Researcher: The target is a large polyvalent protein associated domain-containing protein from Eubacteriales, possibly just one domain of it.

Target sequence: MMDFMKACDLARNIFVKRDYKDGLCEIFDSGDRWIFFGRIFEEGVVEYGNCPVTVDKETGQCEDFPISDIQNYDLYYESKPIKVPSEYVIKD

Starting antibody Fv, with heavy (H:) and light (L:) chains each numbered sequentially: VH: EVKLEESGGGLVQAGGSMKLSCVASGFIFSQHAINWVRQSPEKGLEWVAEIKGKAEGSATHYAESVKGRFSISRDDSRSTVYLQMNNLRAEDTGIYYCTRPKSEFSRDAKYWGQGTSVTVSS VL: DIVLTQSPASLAVSPGQRATISCRPSESLKDGEVNFLNWFQQKPGQPPKLLIYAGTKLKSGVPARFTGSGSGTDFSLNIHPMEEDDIAMYFCQQYLKGPPTFGGGTKLEIK

Co-folded model of the target and the binder:
Amino acid sequence: MMDFMKACDLARNIFVKRDYKDGLCEIFDSGDRWIFFGRIFEEGVVEYGNCPVTVDKETGQCEDFPISDIQNYDLYYESKPIKVPSEYVIKD
Amino acid sequence: EVKLEESGGGLVQAGGSMKLSCVASGFIFSQHAINWVRQSPEKGLEWVAEIKGKAEGSATHYAESVKGRFSISRDDSRSTVYLQMNNLRAEDTGIYYCTRPKSEFSRDAKYWGQGTSVTVSS
Amino acid sequence: DIVLTQSPASLAVSPGQRATISCRPSESLKDGEVNFLNWFQQKPGQPPKLLIYAGTKLKSGVPARFTGSGSGTDFSLNIHPMEEDDIAMYFCQQYLKGPPTFGGGTKLEIK
């Protein structure tokens, strides 16, 4: 079983490598995987290009999770929100 | 669990003012957009106003029918959104809901409060 | 703003029969494989409750007699078989573009 805080680190590191803001915007529990959203939006810039990632709760496997895919959308939309731990909240 | 609870409705004379509140819990409030949606028997559900989260400068947007008369604001320390309604008209009568989308990456109305009733008498 | 034309405004259906409600957006709601359209049920004195999301996906806990169909600019909500518990107002909502907009509603009654 993958540790949740370690999964947060994995997702954060992926987002940093993508030049997203450092940290996590939202987290969802889809059952078998955690879904992580980062943020690329800057004030005055229209949101675009943001792709969530999943971390498998058992293996720790990380995958891109485009929600334009209906299978991913279904999983995302019914997923339960998890409060982002304070150390991963994007700084203002 | 995401929860939204509206208050502050009641009876008000046309031309009067009223301030609604929406108290939120179960999420990091400052990071989320909150919307007001109203409902009347004649017009159904109508989006009224939006206030963005802190990352988007708490930017505000209004339906044309309320622009200049209504003002949305937020107090992140109290996890509360306000709707100040001025120069009220009979057509503003309805049930006012605060709503939140599924995520900051969606524009749906997934989470709803129970609503607060506003009656504008002529 | 995207206008949602919902029809009929009112519909009376005998128990056991099929109710069909139409929602026609002024522009396509499809982006990728997803149609950004919700269906809500609203009973008196309650806030709207989500039935169908993404045009066709049944929300967990909603009875299978509710079916969403369609794509792009033409969507339908079907209720079969109709039950007395289904007496309510029904609304579609688009959430592809801001501001989110709603259909005018359909009042569903027992015939």

Modeller: Every structure and outcome here is a computed prediction, with no laboratory measurement behind it.

Researcher: With glycine in place of H:Arg100, in CDR-H3, how well does the antibody bind?

Modeller: Far less well, by prediction. The arginine only grazes the target's Glu26, and glycine makes no lasting contact. Nearby, H:Lys102 loses contact with the target's Phe28 and the Tyr76 backbone, so arginine may support the loop's shape. The starting design remains the incumbent, our best so far.

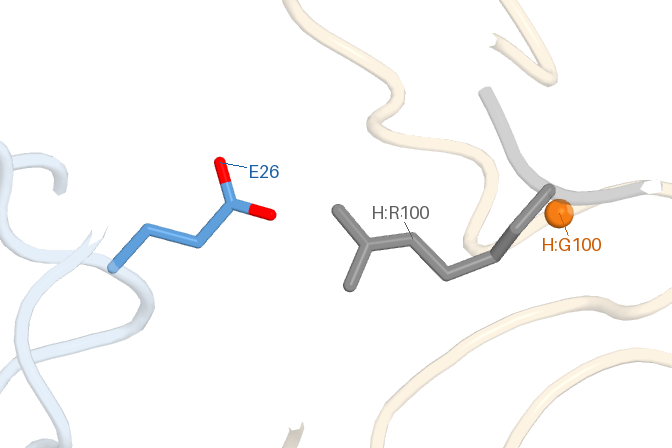
Glycine in place of H:Arg100 near Glu26, with the old side chain gray, the new residue orange and the target blue. Throughout, dashed lines are the polar contacts of just the one model drawn; the text goes by what most predictions agree on, which may be fewer bonds.

Researcher: Take leucine in place of framework L:Tyr53, plus proline in place of L:Ser60 in CDR-L2. Does binding drop?

Modeller: Yes, predicted binding drops steeply, and the mutant has no reliable placement on the target. The tyrosine lies against Tyr73, Asp74, Tyr77 and Glu78 and hydrogen-bonds to Asp74, while the serine hydrogen-bonds to Glu78. Leucine and proline lack those hydroxyls, though either mutation could be responsible.

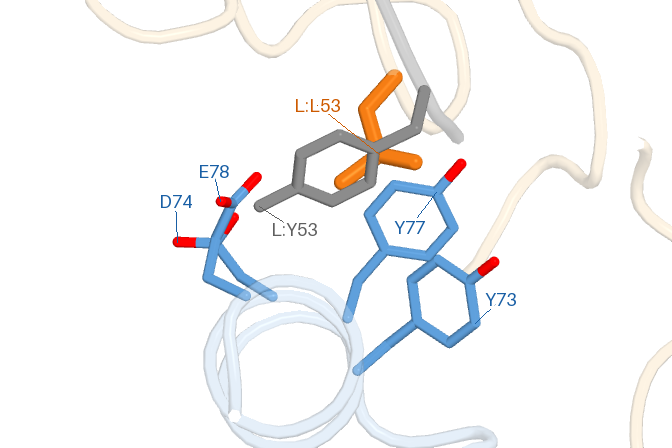
Leucine in place of L:Tyr53, with Tyr73, Asp74, Tyr77 and Glu78.

Researcher: Which way, if any, does alanine in place of H:Lys110 move binding?

Modeller: Downward, in the prediction. This CDR-H3 lysine rests against Tyr77 and hydrogen-bonds to its backbone. Alanine seems too short for either job, and H:Lys102 also loses hydrogen bonds to Tyr76 and Ser79.

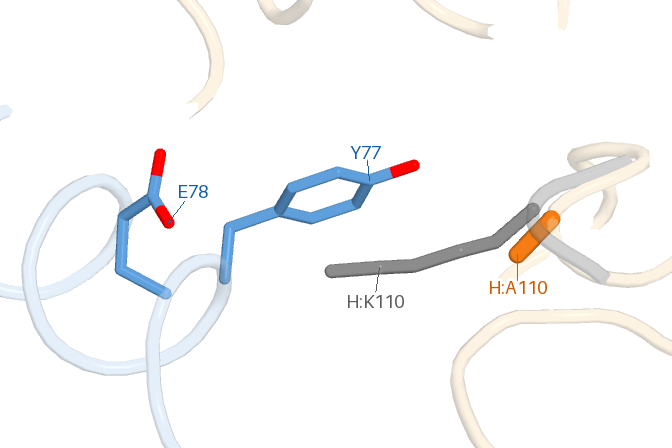
Alanine in place of H:Lys110, with Tyr77 and Glu78.

Researcher: How well does it bind with aspartate in place of H:Glu56, in CDR-H2?

Modeller: About as well as before, by prediction, so the incumbent stays. Glutamate only brushes Arg39, whereas aspartate forms a salt bridge with it. Competition from water may leave that pairing worth little.

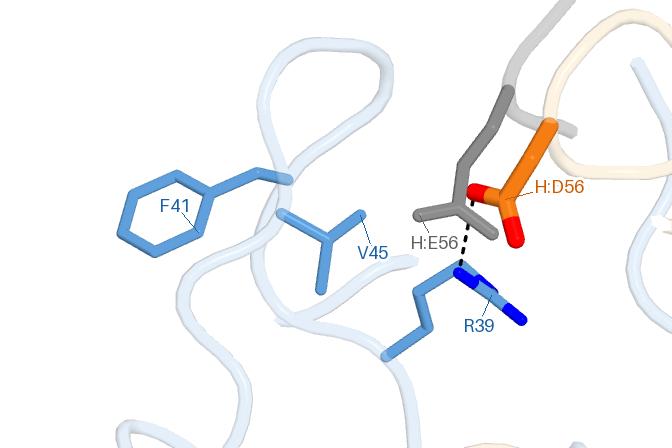
Aspartate in place of H:Glu56, with Arg39, Phe41 and Val45.

Researcher: Does binding drop with glutamate in place of L:Lys59, in CDR-L2?

Modeller: Yes, computed binding falls sharply. Lysine scarcely meets Glu78, but an acid there may be repelled by it. Although the new glutamate hydrogen-bonds to Tyr77, the antibody shifts, and H:Lys102 loses contacts with Phe28 and Tyr76.

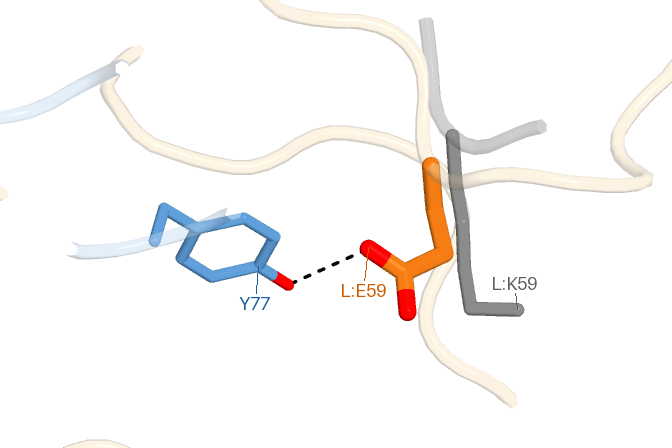
Glutamate in place of L:Lys59 near Tyr77, with the old binder laid onto the new pose.

Researcher: Where does proline in place of L:Ala54, also in CDR-L2, take binding?

Modeller: Down, as modelled. Both residues touch Tyr73, but neighbouring L:Tyr53, L:Lys57 and L:Ser60 each lose a contact with the target's helical stretch. Proline's rigid ring may distort the loop presenting them.

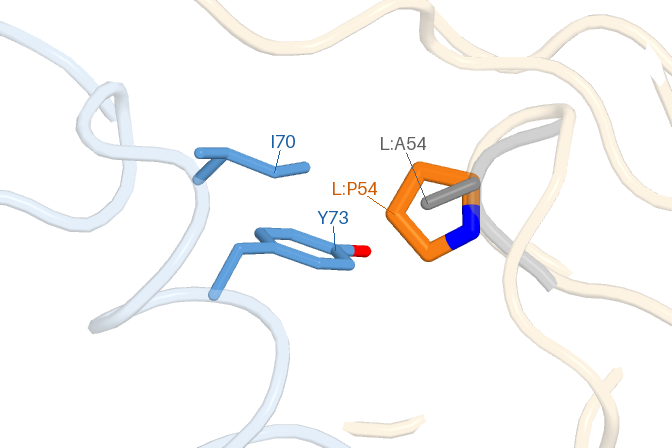
Proline in place of L:Ala54, with Ile70 and Tyr73.

Researcher: How does binding fare with glutamine in place of H:Ile28, in CDR-H1?

Modeller: It is predicted to improve, and this mutant becomes the incumbent. Glutamine keeps isoleucine's contact with Lys83 and adds a hydrogen bond to the Val84 backbone. Its amide plausibly suits exposed backbone better than a hydrocarbon does.

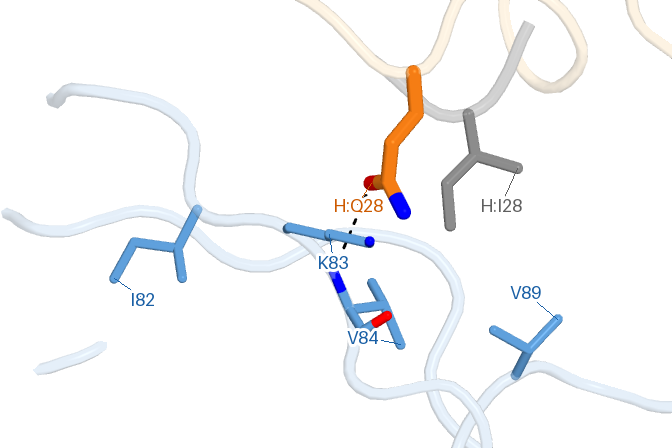
Glutamine in place of H:Ile28, with Ile82, Lys83, Val84 and Val89.

Researcher: Consider arginine in place of H:Glu104, in CDR-H3. Does binding drop?

Modeller: Yes, it is expected to. Arginine keeps the hydrogen bond from this position's backbone to Glu26 and adds contacts with Cys25. However, it brings positive charge near the target's Arg39, which glutamate probably suits better.

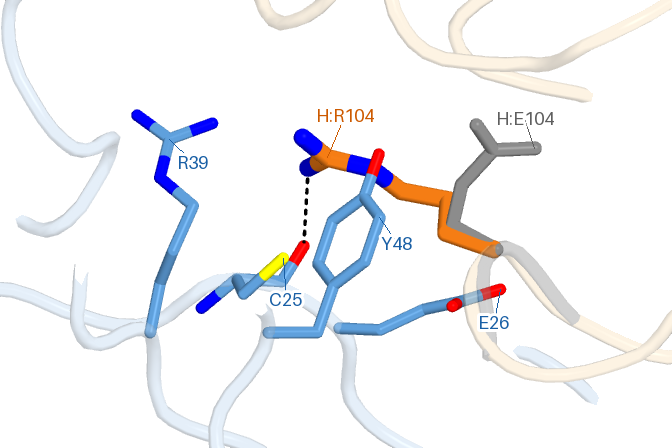
Arginine in place of H:Glu104, with Cys25, Glu26, Arg39 and Tyr48.

Researcher: In what direction does isoleucine in place of L:Val34, in CDR-L1, move binding?

Modeller: Upward, by prediction, giving a new incumbent. Valine touches Ser68, Ile70 and Tyr73, and isoleucine keeps only the latter two, while its neighbours also shed contacts. The contacts don't explain the gain, though a larger branched side chain may fit that hydrophobic patch better.

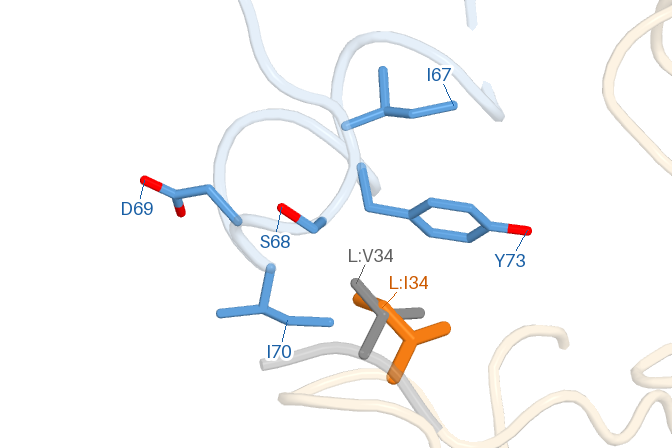
Isoleucine in place of L:Val34, with Ser68, Ile70 and Tyr73.

Researcher: How well does it bind with glycine in place of H:Ser106?

Modeller: Less well, the prediction says. Serine makes only glancing contact with Tyr76, and glycine nothing steady. Hydrogen bonds from H:Gln28 to Val84 and L:Asn38 to Tyr77 disappear, perhaps because a looser CDR-H3 unsettles the wider interface.

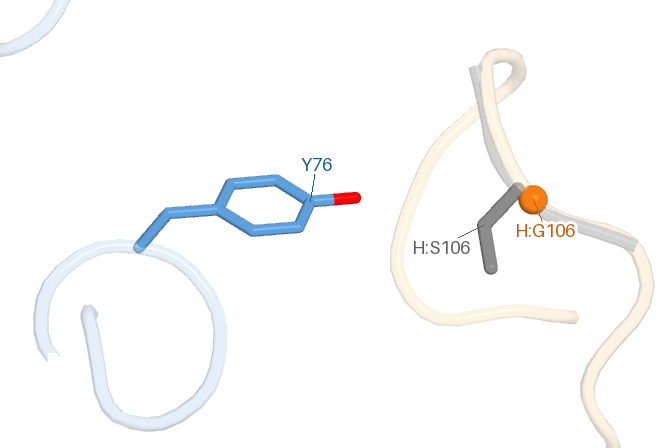
Glycine in place of H:Ser106, with Tyr76.

Researcher: Does binding drop with tyrosine in place of H:Glu104?

Modeller: Yes, modelled binding declines. Tyrosine keeps the Glu26 contacts and reaches Cys25 and Val46, but H:Ser103 loses Phe28 and H:Phe105 loses Cys25. Like arginine, it is bulkier than glutamate and lacks its negative charge, and either difference could matter.

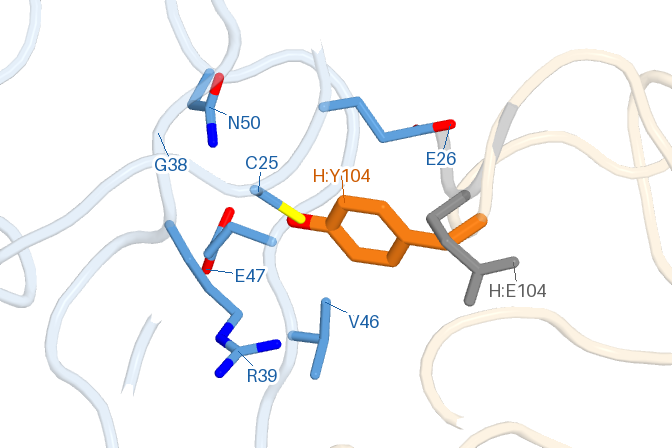
Tyrosine in place of H:Glu104, with Cys25, Glu26, Arg39 and Val46.

Researcher: Which way does binding go with serine in place of L:Glu33 and methionine in place of L:Ile34?

Modeller: Far downward, in the prediction. Serine removes an acid near Asp69, retains the Ile70 contacts and adds a backbone hydrogen bond with Ser68. Methionine touches Ser68 as well as Ile70 and Tyr73. These contacts leave the loss unexplained, and neither mutation can be singled out.

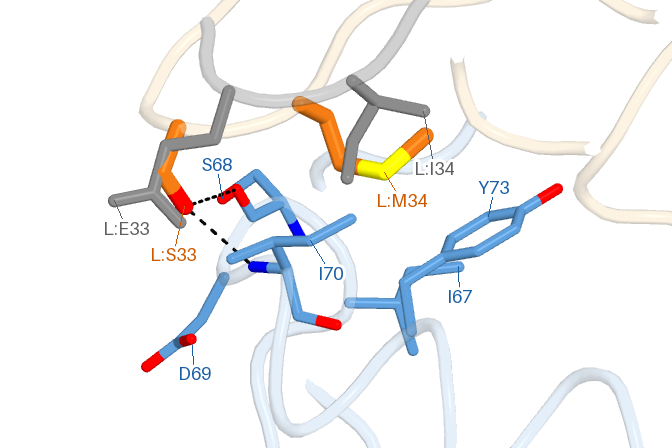
Serine in place of L:Glu33 and methionine in place of L:Ile34, with Ser68, Asp69, Ile70 and Tyr73.

Researcher: How well does it bind with glycine in place of H:Ser103, in CDR-H3?

Modeller: Less well, as computed. Serine nestles against Phe28 and Tyr76 and hydrogen-bonds to the latter, while glycine hardly reaches either. A new salt bridge between H:Glu104 and Arg39 apparently cannot compensate.

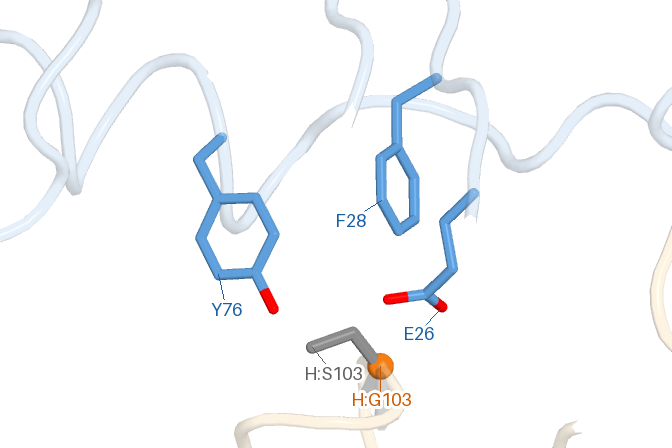
Glycine in place of H:Ser103, with Glu26, Phe28 and Tyr76.

Researcher: Take aspartate in place of L:Gly32, in CDR-L1, and arginine in place of L:Lys57, in CDR-L2. Does binding drop?

Modeller: No, predicted binding climbs, and both mutations enter the incumbent. Aspartate reaches Ser68, where glycine has no steady contact. Arginine keeps lysine's Ile70 contact and Asp74 salt bridge. L:Ile34 also regains Ser68, and L:Tyr53 a hydrogen bond to Asp74. The pair may seat the light chain better, but the credit cannot be divided.

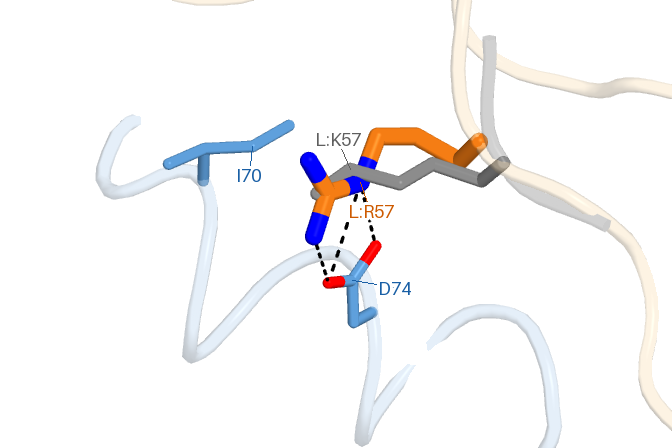
Arginine in place of L:Lys57, with Ile70 and Asp74.

Researcher: In what direction does alanine in place of H:Ser103 move binding?

Modeller: Downward, by prediction. Alanine still touches Tyr76 but gives up the hydrogen bond and the Phe28 contact. Smallness alone seems insufficient here.

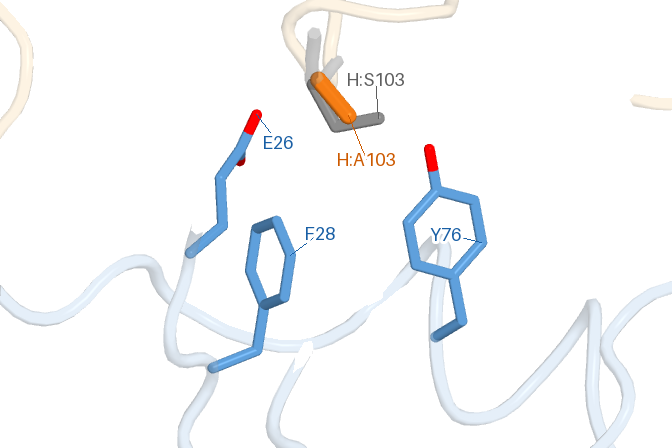
Alanine in place of H:Ser103, with Glu26, Phe28 and Tyr76.

Researcher: And how well does it bind with asparagine in place of H:Ser103?

Modeller: Less well than the incumbent, as modelled. Asparagine retains serine's contacts and adds a hydrogen bond to Glu26, so lost contacts don't explain it. The three replacements together suggest that this spot needs both serine's compact size and its hydroxyl.

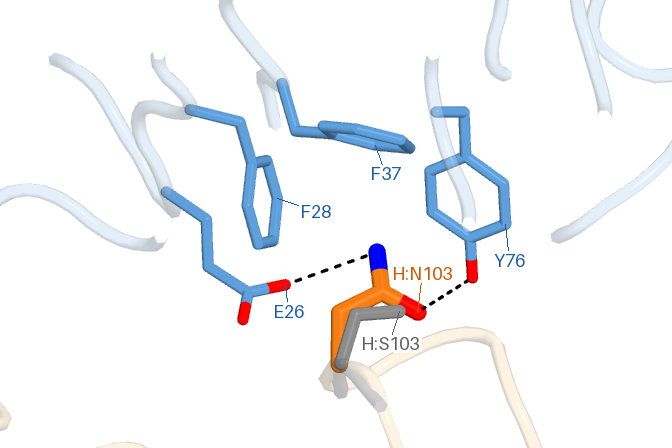
Asparagine in place of H:Ser103, with Glu26, Phe28, Phe37 and Tyr76.

Researcher: Does binding drop with isoleucine in place of L:Leu58, in CDR-L2, and lysine in place of L:Tyr95, in CDR-L3?

Modeller: Yes, the predicted drop is large. Leucine and isoleucine both merely skim Glu78. Lysine keeps tyrosine's hydrogen bond to Tyr73 and gains a salt bridge with Glu47, but loses the contact with Tyr77. Removing a ring beside those target tyrosines may be costly, although neither mutation is isolated.

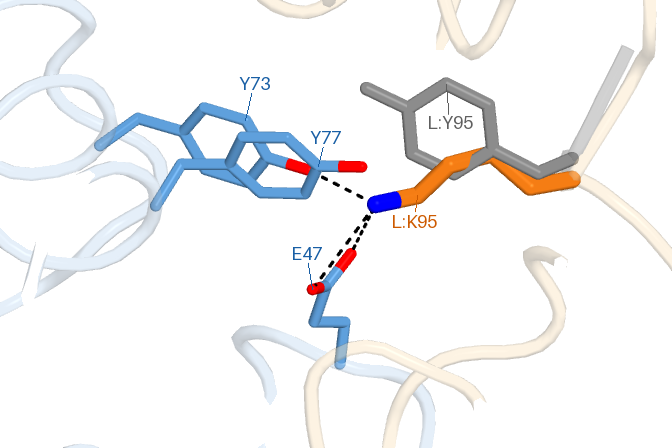
Lysine in place of L:Tyr95, with Glu47, Tyr73 and Tyr77.

Researcher: Which way, if any, does valine in place of H:Ala55, in CDR-H2, move binding?

Modeller: Predicted binding stays about where it is, so alanine remains. Both residues lie against Arg39, and the extra bulk finds no new partner.

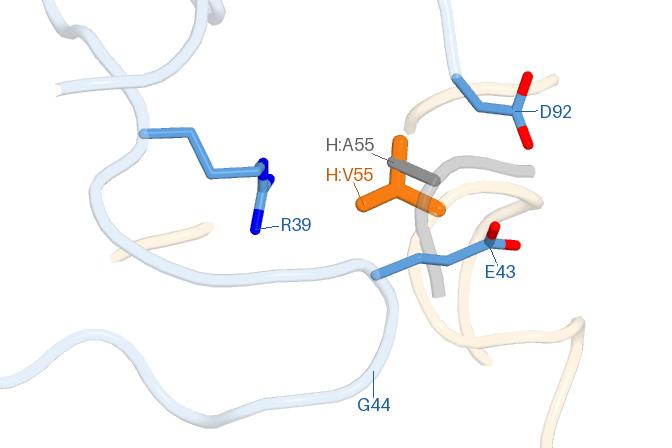
Valine in place of H:Ala55, with Arg39, Glu43, Gly44 and Asp92.

Researcher: Which design is best overall?

Modeller: The one carrying H:Gln28, L:Asp32, L:Ile34 and L:Arg57. It has a confidently modelled interface and is predicted to bind far better than the start.

Its sequence: VH: EVKLEESGGGLVQAGGSMKLSCVASGFQFSQHAINWVRQSPEKGLEWVAEIKGKAEGSATHYAESVKGRFSISRDDSRSTVYLQMNNLRAEDTGIYYCTRPKSEFSRDAKYWGQGTSVTVSS VL: DIVLTQSPASLAVSPGQRATISCRPSESLKDDEINFLNWFQQKPGQPPKLLIYAGTRLKSGVPARFTGSGSGTDFSLNIHPMEEDDIAMYFCQQYLKGPPTFGGGTKLEIK

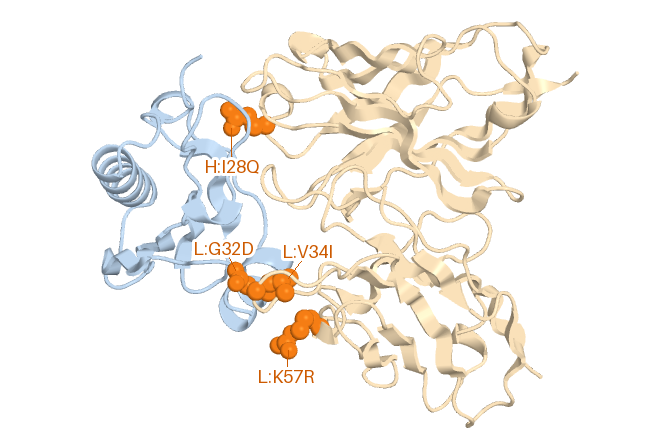
The final complex, with the target pale blue, the binder pale orange and side chains that differ from the start as orange spheres.

Researcher: What does this target want from a binder?

Modeller: The predictions favor a close fit around its Ile70, Tyr73, Asp74, Tyr76, Tyr77 and Glu78. On the light chain, that means branched hydrophobic L:Ile34, aromatic L:Tyr53 and L:Tyr95, small L:Ala54, hydrogen-bonding L:Ser60 and a positive charge at L:57 facing Asp74. Support for the tyrosines, the serine and the pairing of L:Asp32 with L:Arg57 comes from double mutants.

On the heavy chain, they favor long lysines at H:102 and H:110 reaching target backbone, compact H:Ser103 beside Phe28 and Tyr76, acidic H:Glu104, and a glutamine amide at H:28 for Val84. Aromatic H:Phe105 covers Cys25 and Phe37, and H:Asp108 hydrogen-bonds to Tyr77, though neither is varied here.

They disfavor glycine at H:100, H:103 or H:106, bulky replacements at H:104, proline at L:54 and an acid at L:59. Conservative CDR-H2 changes near Arg39 make little difference, and extra contacts alone are no guarantee of better predicted binding.